Student: The starting design is a nanobody against the UPF0102 protein J2S35_001809 from Micrococcaceae. How does it sit?

Target: MGRNQELGAAGEARVATWLEDHGVIVVARNWRGSAGEADIIGDDGVRLRVVEVKTRSSGACGHPLEAIGPEKYQRLWRLGQEFRAGFGQSRDLVVDAAAVSVEQGRLAVEYLADVRP

Nanobody: QVQLVESGGGSVQAGGSLRLSCVASGDTFSIYVMGWFRQAPGKEREGVAALFTKQGIPYYADSVKGRFTVSLDNAKNTVYLQMNSLKPEDTALYYCAAPVSRTVNIGDPEYYDYWGQGTQVTVSA

Modelled complex:
């Protein structure tokens, strides 16, 4: 496993913990549907959250949340709809973004709820 | 370590009801989700229901939604699967399961590590 893959997996695990600390249960990770793969799907009791995670080896790269464009948004939305249909859920869907950066040897999370292109 | 033991299976006519029990023992504090799965002969094992135990949030396969209910009795460390309006298609060996890690896809048996021995449910026309 390469260092970038290990960092990416660590970043996703950190966001999963962050979500649980903030009242969101994680119901799936790396969930595969027809449109691709969703990094995390969470449920806060009100909404079903499809979370895109971007992990960086440093905090020097540009704005962390500019990476979700209209095409990626639509794919994540479709993945959420497929998950919801497969489990008979009727909660409203939202797409969230999480940026993970390495700060002083720790993984820091910046989280944006309900991002839209 | 966690041990899971299912009970409550049996034979019933279509339209009938059964309640399955899954008793957990050992390090039950580590259990954050309990899944129910079933496997009919010649078919893949499929997820039926799941319960996130701290939040009380259930998930159901579309094929059982409205007929099956999952619940928890914390005092007995027991998760129940109430099965109503049973159909011949529900005939299967039913398992409860729990993951070791916090990484789960709730309907995918590969993400569950602790499994009971299974309890047979047979529904006749």
């Amino acid at each position: 496993m390469g260092r970038n893959q290990e960092l990416g997996a660590a970043g996703e695990a950190r966001v999963a913990t962050w979500l649980e600390d903030h009242g969101v249960i994680v119901v799936a990770r790396n969930w595969r549907g027809s449109a691709g793969e969703a990094d995390i799907i969470g449920d806060d009791g009100v909404r079903l959250r499809v979370v895109e995670v971007k992990t960086r080896s440093s905090g020097a790269c540009g704005h962390p949340l500019e990476a979700i464009g209209p095409e990626k948004y639509q794919r994540l939305w479709r993945l959420g709809q497929e998950f919801r249909a497969g489990f008979g859920q009727s909660r409203d869907l939202v797409v969230d973004a999480a940026a993970v950066s390495v700060e002083q040897g720790r993984l820091a999370v910046e989280y944006l709820a309900d991002v839209r292109p | 370590q966690v041990q899971l033991v299912e009970s409550g299976g049996g034979s019933v006519q279509a339209g009938g009801s059964l309640r399955l029990s899954c008793v957990a023992s050992g390090d039950t504090f580590s259990i954050y989700v309990m899944g129910w799965f079933r496997q009919a002969p010649g078919k893949e094992r499929e997820g039926v229901a799941a319960l996130f135990t701290k939040q009380g949030i259930p998930y159901y396969a579309d094929s059982v939604k409205g007929r099956f209910t999952v619940s928890l009795d914390n005092a007995k460390n027991t998760v129940y699967l109430q099965m109503n309006s049973l159909k011949p298609e529900d005939t299967a060996l039913y398992y409860c399961a729990a993951p070791v890690s916090r990484t789960v896809n709730i309907g995918d048996p590969e993400y569950y590590d602790y499994w009971g021995q299974g309890t047979q449910v047979t529904v006749s026309a």

Tutor: All the structures and binding effects here are computed estimates, with no experiment behind them. Numbering runs sequentially along each chain.

The nanobody lies against the target's strand from Ile25 to Arg29 and the surface beside it. In CDR2, Phe52, Gln55 and Ile57 gather around target Ile25, while Tyr59 reaches target Asp43 and Phe87. In CDR3, Asn105 and Ile106 hydrogen-bond to the strand's backbone, and Arg102 forms a salt bridge with target Glu20. Framework Lys65 meets target Gly88.

Student: What does the first step, p.Ile57Ala, do?

Tutor: Affinity is expected to stay about the same. Ile57 rests against target Ile25, which alanine only grazes. Nearby, the binder gains contact with target Phe87, while Tyr59 loses target Phe83 and Lys65 no longer rests on target Gly88. Isoleucine's bulk seems dispensable here. The starting design remains the parent sequence, the one each replacement is compared with.

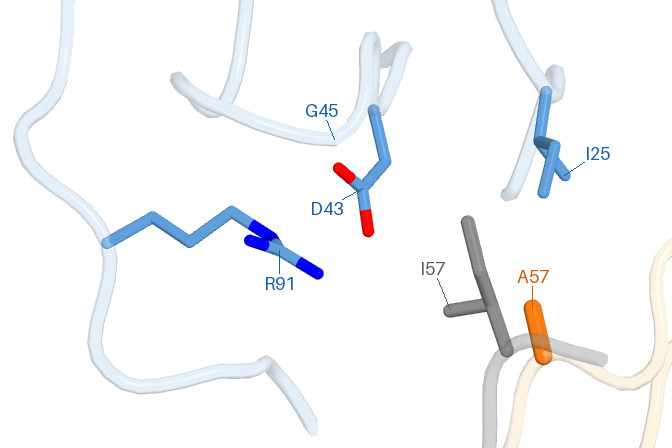
Close-up of p.Ile57Ala, with the old side chain gray, the new one orange, and target residues including Ile25 and Asp43 blue. Only one of the repeated predictions is pictured each time, with dashes for its possible hydrogen bonds; a bond that most other predictions lack is treated as absent in the text.

Student: And p.Asn105Val, in CDR3?

Tutor: That is expected to reduce affinity sharply. Asn105 lies against target Ala28 and hydrogen-bonds to the backbone of target Arg29. With valine, the complex cannot be placed reliably. A branched, nonpolar side chain probably cannot stand in for the amide, and we leave it out.

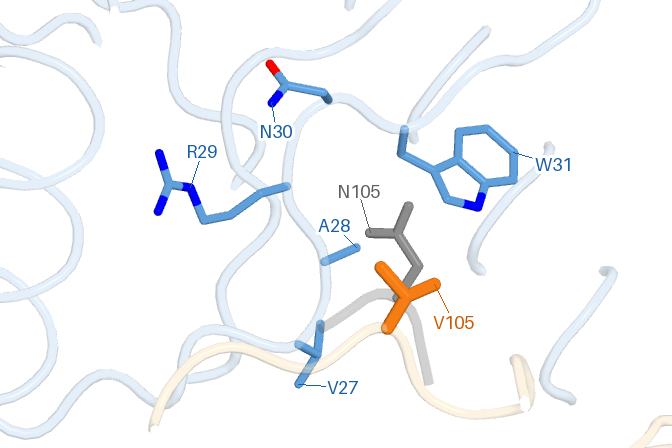
The p.Asn105Val replacement beside target Ala28 and Arg29.

Student: What about p.Tyr59Gly, in CDR2?

Tutor: The variant is expected to be a much weaker binder. Tyr59 touches the target's Val27, Asp43, Phe83, Phe87 and Gln89, and hydrogen-bonds to Asp43. Glycine has no side chain to do any of this, which may be why no dependable arrangement emerges. Tyrosine stays.

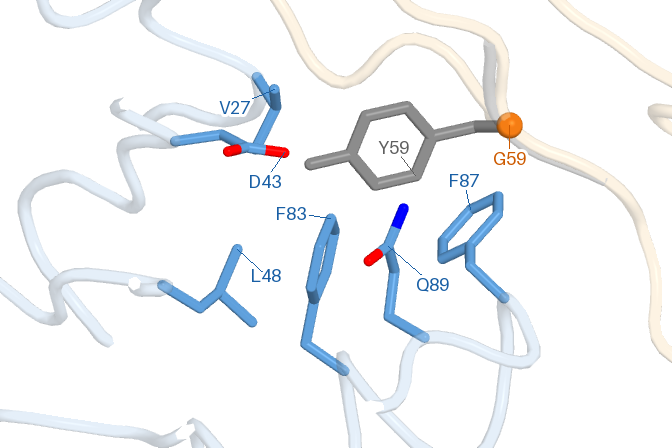
The p.Tyr59Gly variant laid onto the parent's pose, with target Val27, Asp43 and Phe87.

Student: How does p.Tyr59Asn compare?

Tutor: It is also expected to hurt badly, and the binding geometry is again uncertain. Asparagine can form hydrogen bonds, but it is probably too short to cover target Val27 and Phe87 while reaching Asp43. The parent sequence is unchanged.

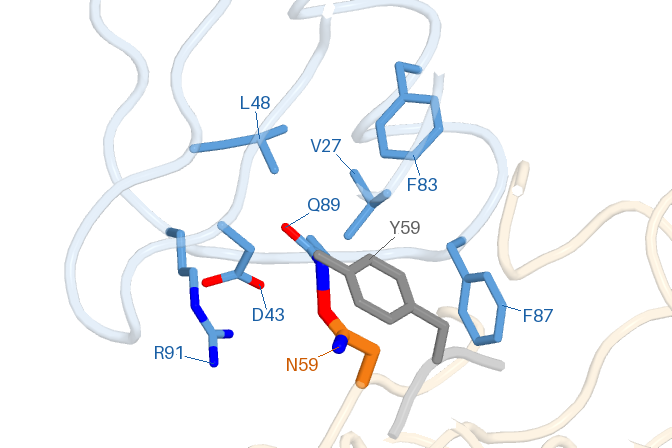
The p.Tyr59Asn replacement among target Val27, Asp43, Phe83 and Phe87.

Student: What happens with p.Asn105Trp?

Tutor: We expect a far weaker binder, so it is dropped. No trustworthy complex forms to take over asparagine's contacts with target Ala28 and Arg29. Since both a modest nonpolar side chain and a large aromatic one fare poorly, this spot seems to favor a compact polar group beside the target's backbone.

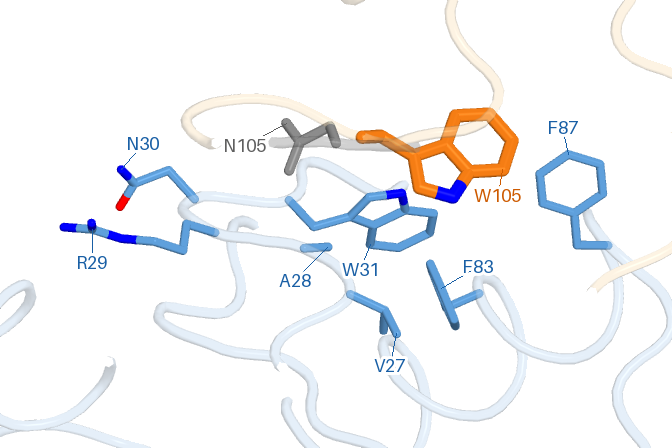
Position 105 in p.Asn105Trp, with target Ala28, Arg29 and Trp31.

Student: And next door, p.Val104Ile?

Tutor: This is expected to enhance affinity. Val104 only brushes the target's strand from Val26 to Arg29. Isoleucine settles against target Val27, and its backbone hydrogen-bonds to that of target Arg29. The extra carbon may seat CDR3 more snugly along the strand. This variant becomes the parent sequence.

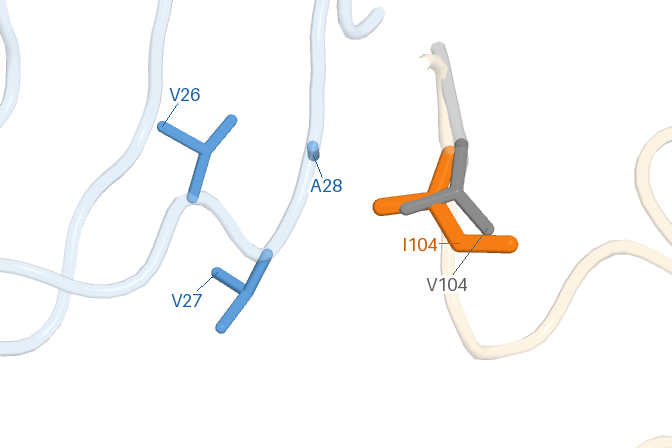
The p.Val104Ile replacement next to target Val26, Val27 and Ala28.

Student: What does p.Thr103Asp do to that parent?

Tutor: No real change in affinity is expected. Threonine and aspartate both just skim target Arg29. The opposite charges might suggest a salt bridge, but none appears in the model. Thr103 stays.

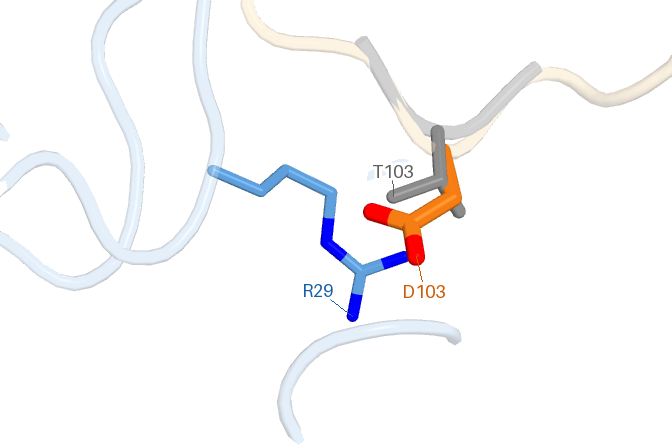
Close-up of p.Thr103Asp with target Arg29.

Student: What about p.Tyr59Gly now that Ile104 is present?

Tutor: Once more it is expected to reduce affinity greatly. Without the ring against target Val27, Phe83 and Phe87, or the hydrogen bond to Asp43, the nanobody finds no convincing position. The change in CDR3 apparently cannot compensate, and we keep Tyr59.

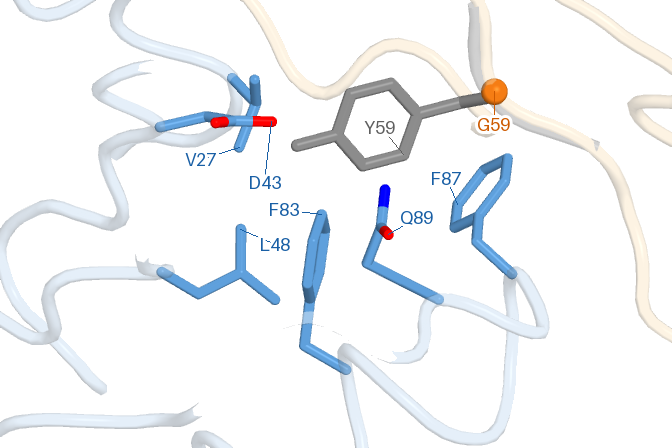
The p.Tyr59Gly variant overlaid on the Ile104 parent's pose, with target Val27, Asp43 and Phe87.

Student: How does p.Ile57Arg fare?

Tutor: It is expected to make a stronger binder. Arginine keeps isoleucine's contact with target Ile25, and adds a salt bridge to target Asp43 and a hydrogen bond to that residue's backbone. The backbone of binder Pro58 also gains a hydrogen bond to target Gln89.

There are possible costs: the new positive charge sits near target Arg91, Tyr59 loses target Phe83, and Lys65 no longer rests on target Gly88. The new polar bonds seem to outweigh them, and Arg57 joins Ile104 in the parent sequence.

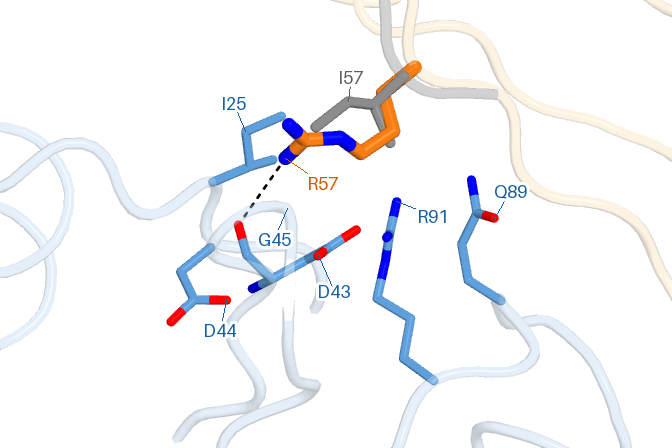
The p.Ile57Arg replacement with target Ile25, Asp43, Gln89 and Arg91.

Student: Back in CDR3, what about p.Ile106Trp?

Tutor: A large drop in affinity is expected. Ile106 nestles among target Val27, Phe83 and Phe87, and pairs backbone to backbone with Val27. The tryptophan variant has no reliable placement. Its ring is plausibly too large for this hydrophobic patch, so isoleucine remains.

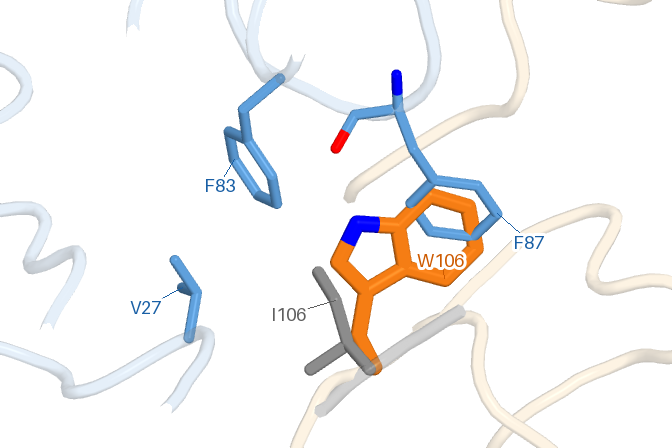
The p.Ile106Trp variant laid onto the parent's pose, with target Val27, Phe83 and Phe87.

Student: And p.Arg102Lys?

Tutor: Its expected effect is about neutral. Lysine forms a salt bridge with target Glu20 just as arginine does, suggesting that either long, positive side chain serves. The parent sequence keeps Arg102.

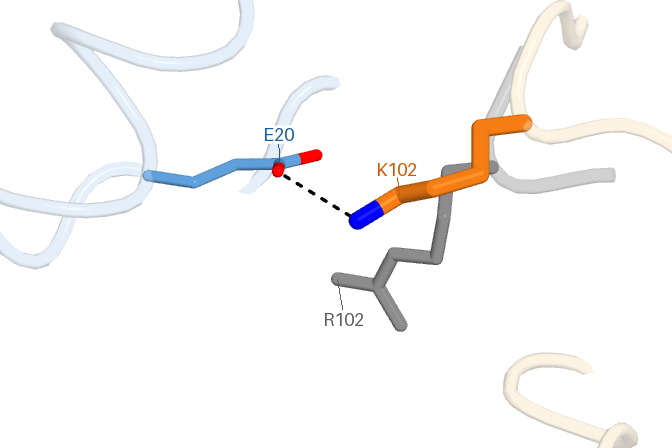
Close-up of p.Arg102Lys with target Glu20.

Student: What follows from p.Arg57Asn?

Tutor: It is expected to hurt a great deal. Asparagine still touches target Ile25, but both the salt bridge and the hydrogen bond to Asp43 disappear, presumably because it is short and uncharged. A new contact between binder Ala50 and target Phe87 does not make up the difference. Arg57 stays.

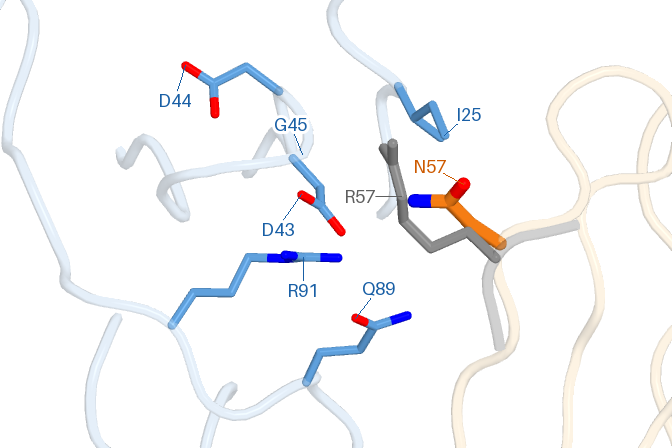
The p.Arg57Asn replacement near target Ile25, Asp43 and Arg91.

Student: Further along CDR3, what does p.Tyr111Leu do?

Tutor: It is expected to reduce affinity. Tyr111 makes only glancing contact with target Arg29, and leucine has no lasting contact with the target. Binder Ile104 also comes away from target Val27, so the tyrosine may work indirectly, by supporting the loop's shape. We retain it.

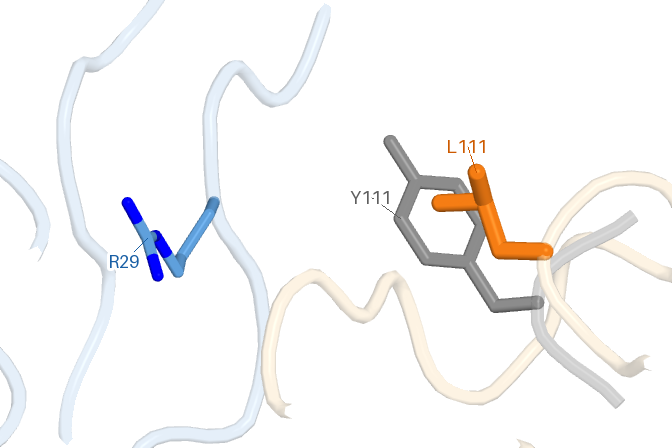
Close-up of p.Tyr111Leu with target Arg29.

Student: And p.Tyr111Asn?

Tutor: Here we expect a much weaker binder. Asparagine does not engage the target either, and the disturbance spreads. Ile104 shifts from target Val27 to Arg29, while Ile106 loses both its backbone bond to target Val27 and its contact with Phe83. Lys65 regains target Gly88, but the pattern again suggests that the ring braces CDR3. The parent sequence stands.

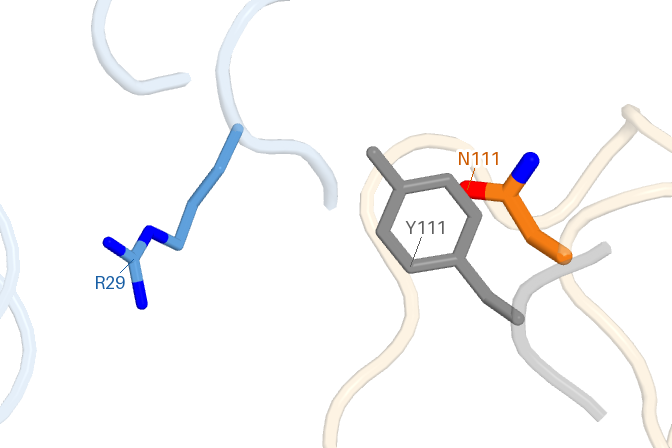
Position 111 in p.Tyr111Asn, shown with target Arg29.

Student: What about p.Tyr59Leu?

Tutor: Affinity is expected to fall steeply. Leucine keeps target Phe87 but gives up Val27, Gln89 and Asp43, including the hydrogen bond. Its neighbors adjust: Arg57 touches target Gly45, and the backbone bond from Pro58 switches from target Gln89 to Arg91. Hydrophobic character alone seems insufficient, so Tyr59 remains.

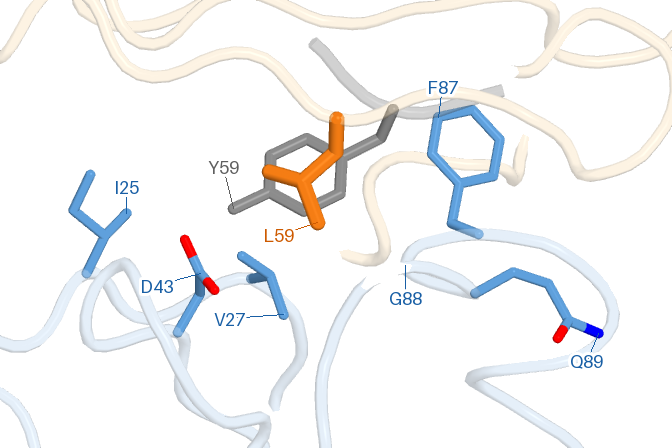
The p.Tyr59Leu replacement with target Val27, Asp43, Phe87 and Gln89.

Student: How does p.Ile104Phe turn out?

Tutor: It is expected to hurt severely and is not carried forward. Like isoleucine, phenylalanine lies against target Val27 and keeps the backbone bond to Arg29, so the contacts do not explain the loss. Strain from the larger ring is only a guess.

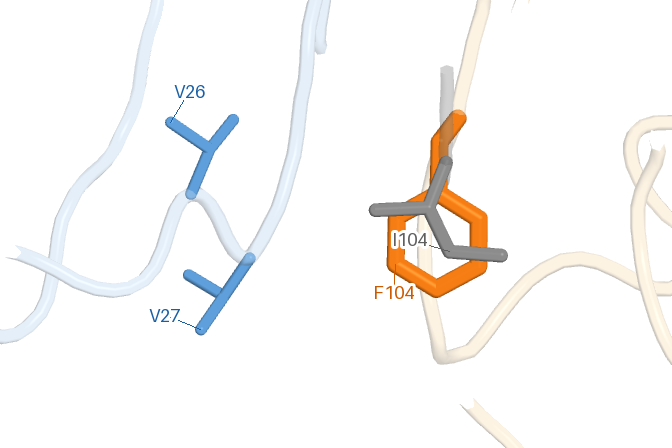
The p.Ile104Phe replacement beside target Val26 and Val27.

Student: And p.Thr103Tyr?

Tutor: That one is expected to help. In the current parent, Thr103 hydrogen-bonds to target Arg29. Tyrosine instead lies against Arg29 and hydrogen-bonds to target Asn30, while binder Ala50 gains contact with target Phe87. A ring can cover part of an arginine and reach farther than threonine or aspartate, which may explain the gain. This becomes the parent sequence.

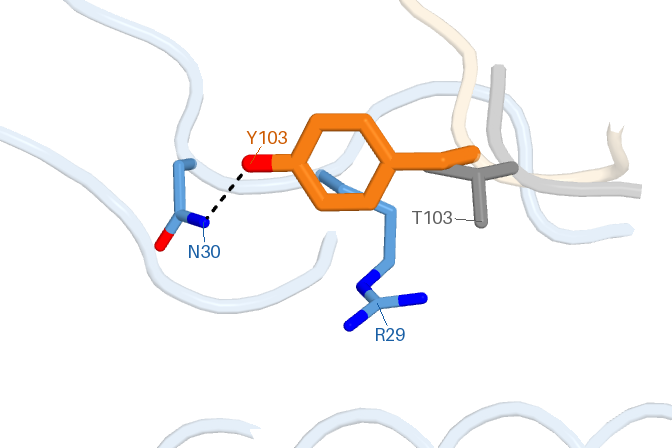
The p.Thr103Tyr replacement with target Arg29 and Asn30.

Student: Which design comes out best overall?

Tutor: The one carrying p.Ile57Arg + p.Thr103Tyr + p.Val104Ile. It is expected to be a much stronger binder than the starting design, and its interface is modeled with confidence.

Final sequence: QVQLVESGGGSVQAGGSLRLSCVASGDTFSIYVMGWFRQAPGKEREGVAALFTKQGRPYYADSVKGRFTVSLDNAKNTVYLQMNSLKPEDTALYYCAAPVSRYINIGDPEYYDYWGQGTQVTVSA

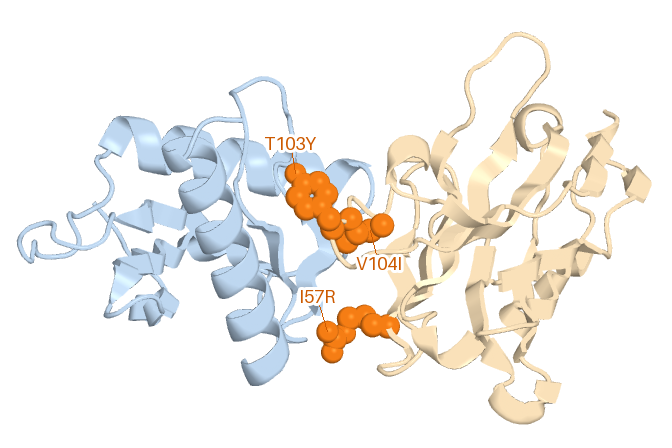
The whole final complex, with the target pale blue, the binder pale orange, and the side chains that differ from the start as orange spheres.

Student: So what does this target want from a binder?

Tutor: The predictions favor a CDR3 that hydrogen-bonds along the target's backbone from Val27 to Arg29. That calls for isoleucine at binder position 104, a compact polar asparagine at 105, and isoleucine at 106 against target Val27, Phe83 and Phe87. Tyrosine at 103 extends the interface to target Asn30, arginine or lysine at 102 pairs with target Glu20, and tyrosine at 111 appears to support the loop.

In CDR2, they favor engaging target Asp43 with arginine at 57 and tyrosine at 59, whose ring also covers target Val27 and Phe87.

They argue against large aromatics at 104, 105 and 106, valine at 105, smaller nonaromatic side chains at 59 or 111, and trading Arg57 for a short, uncharged one.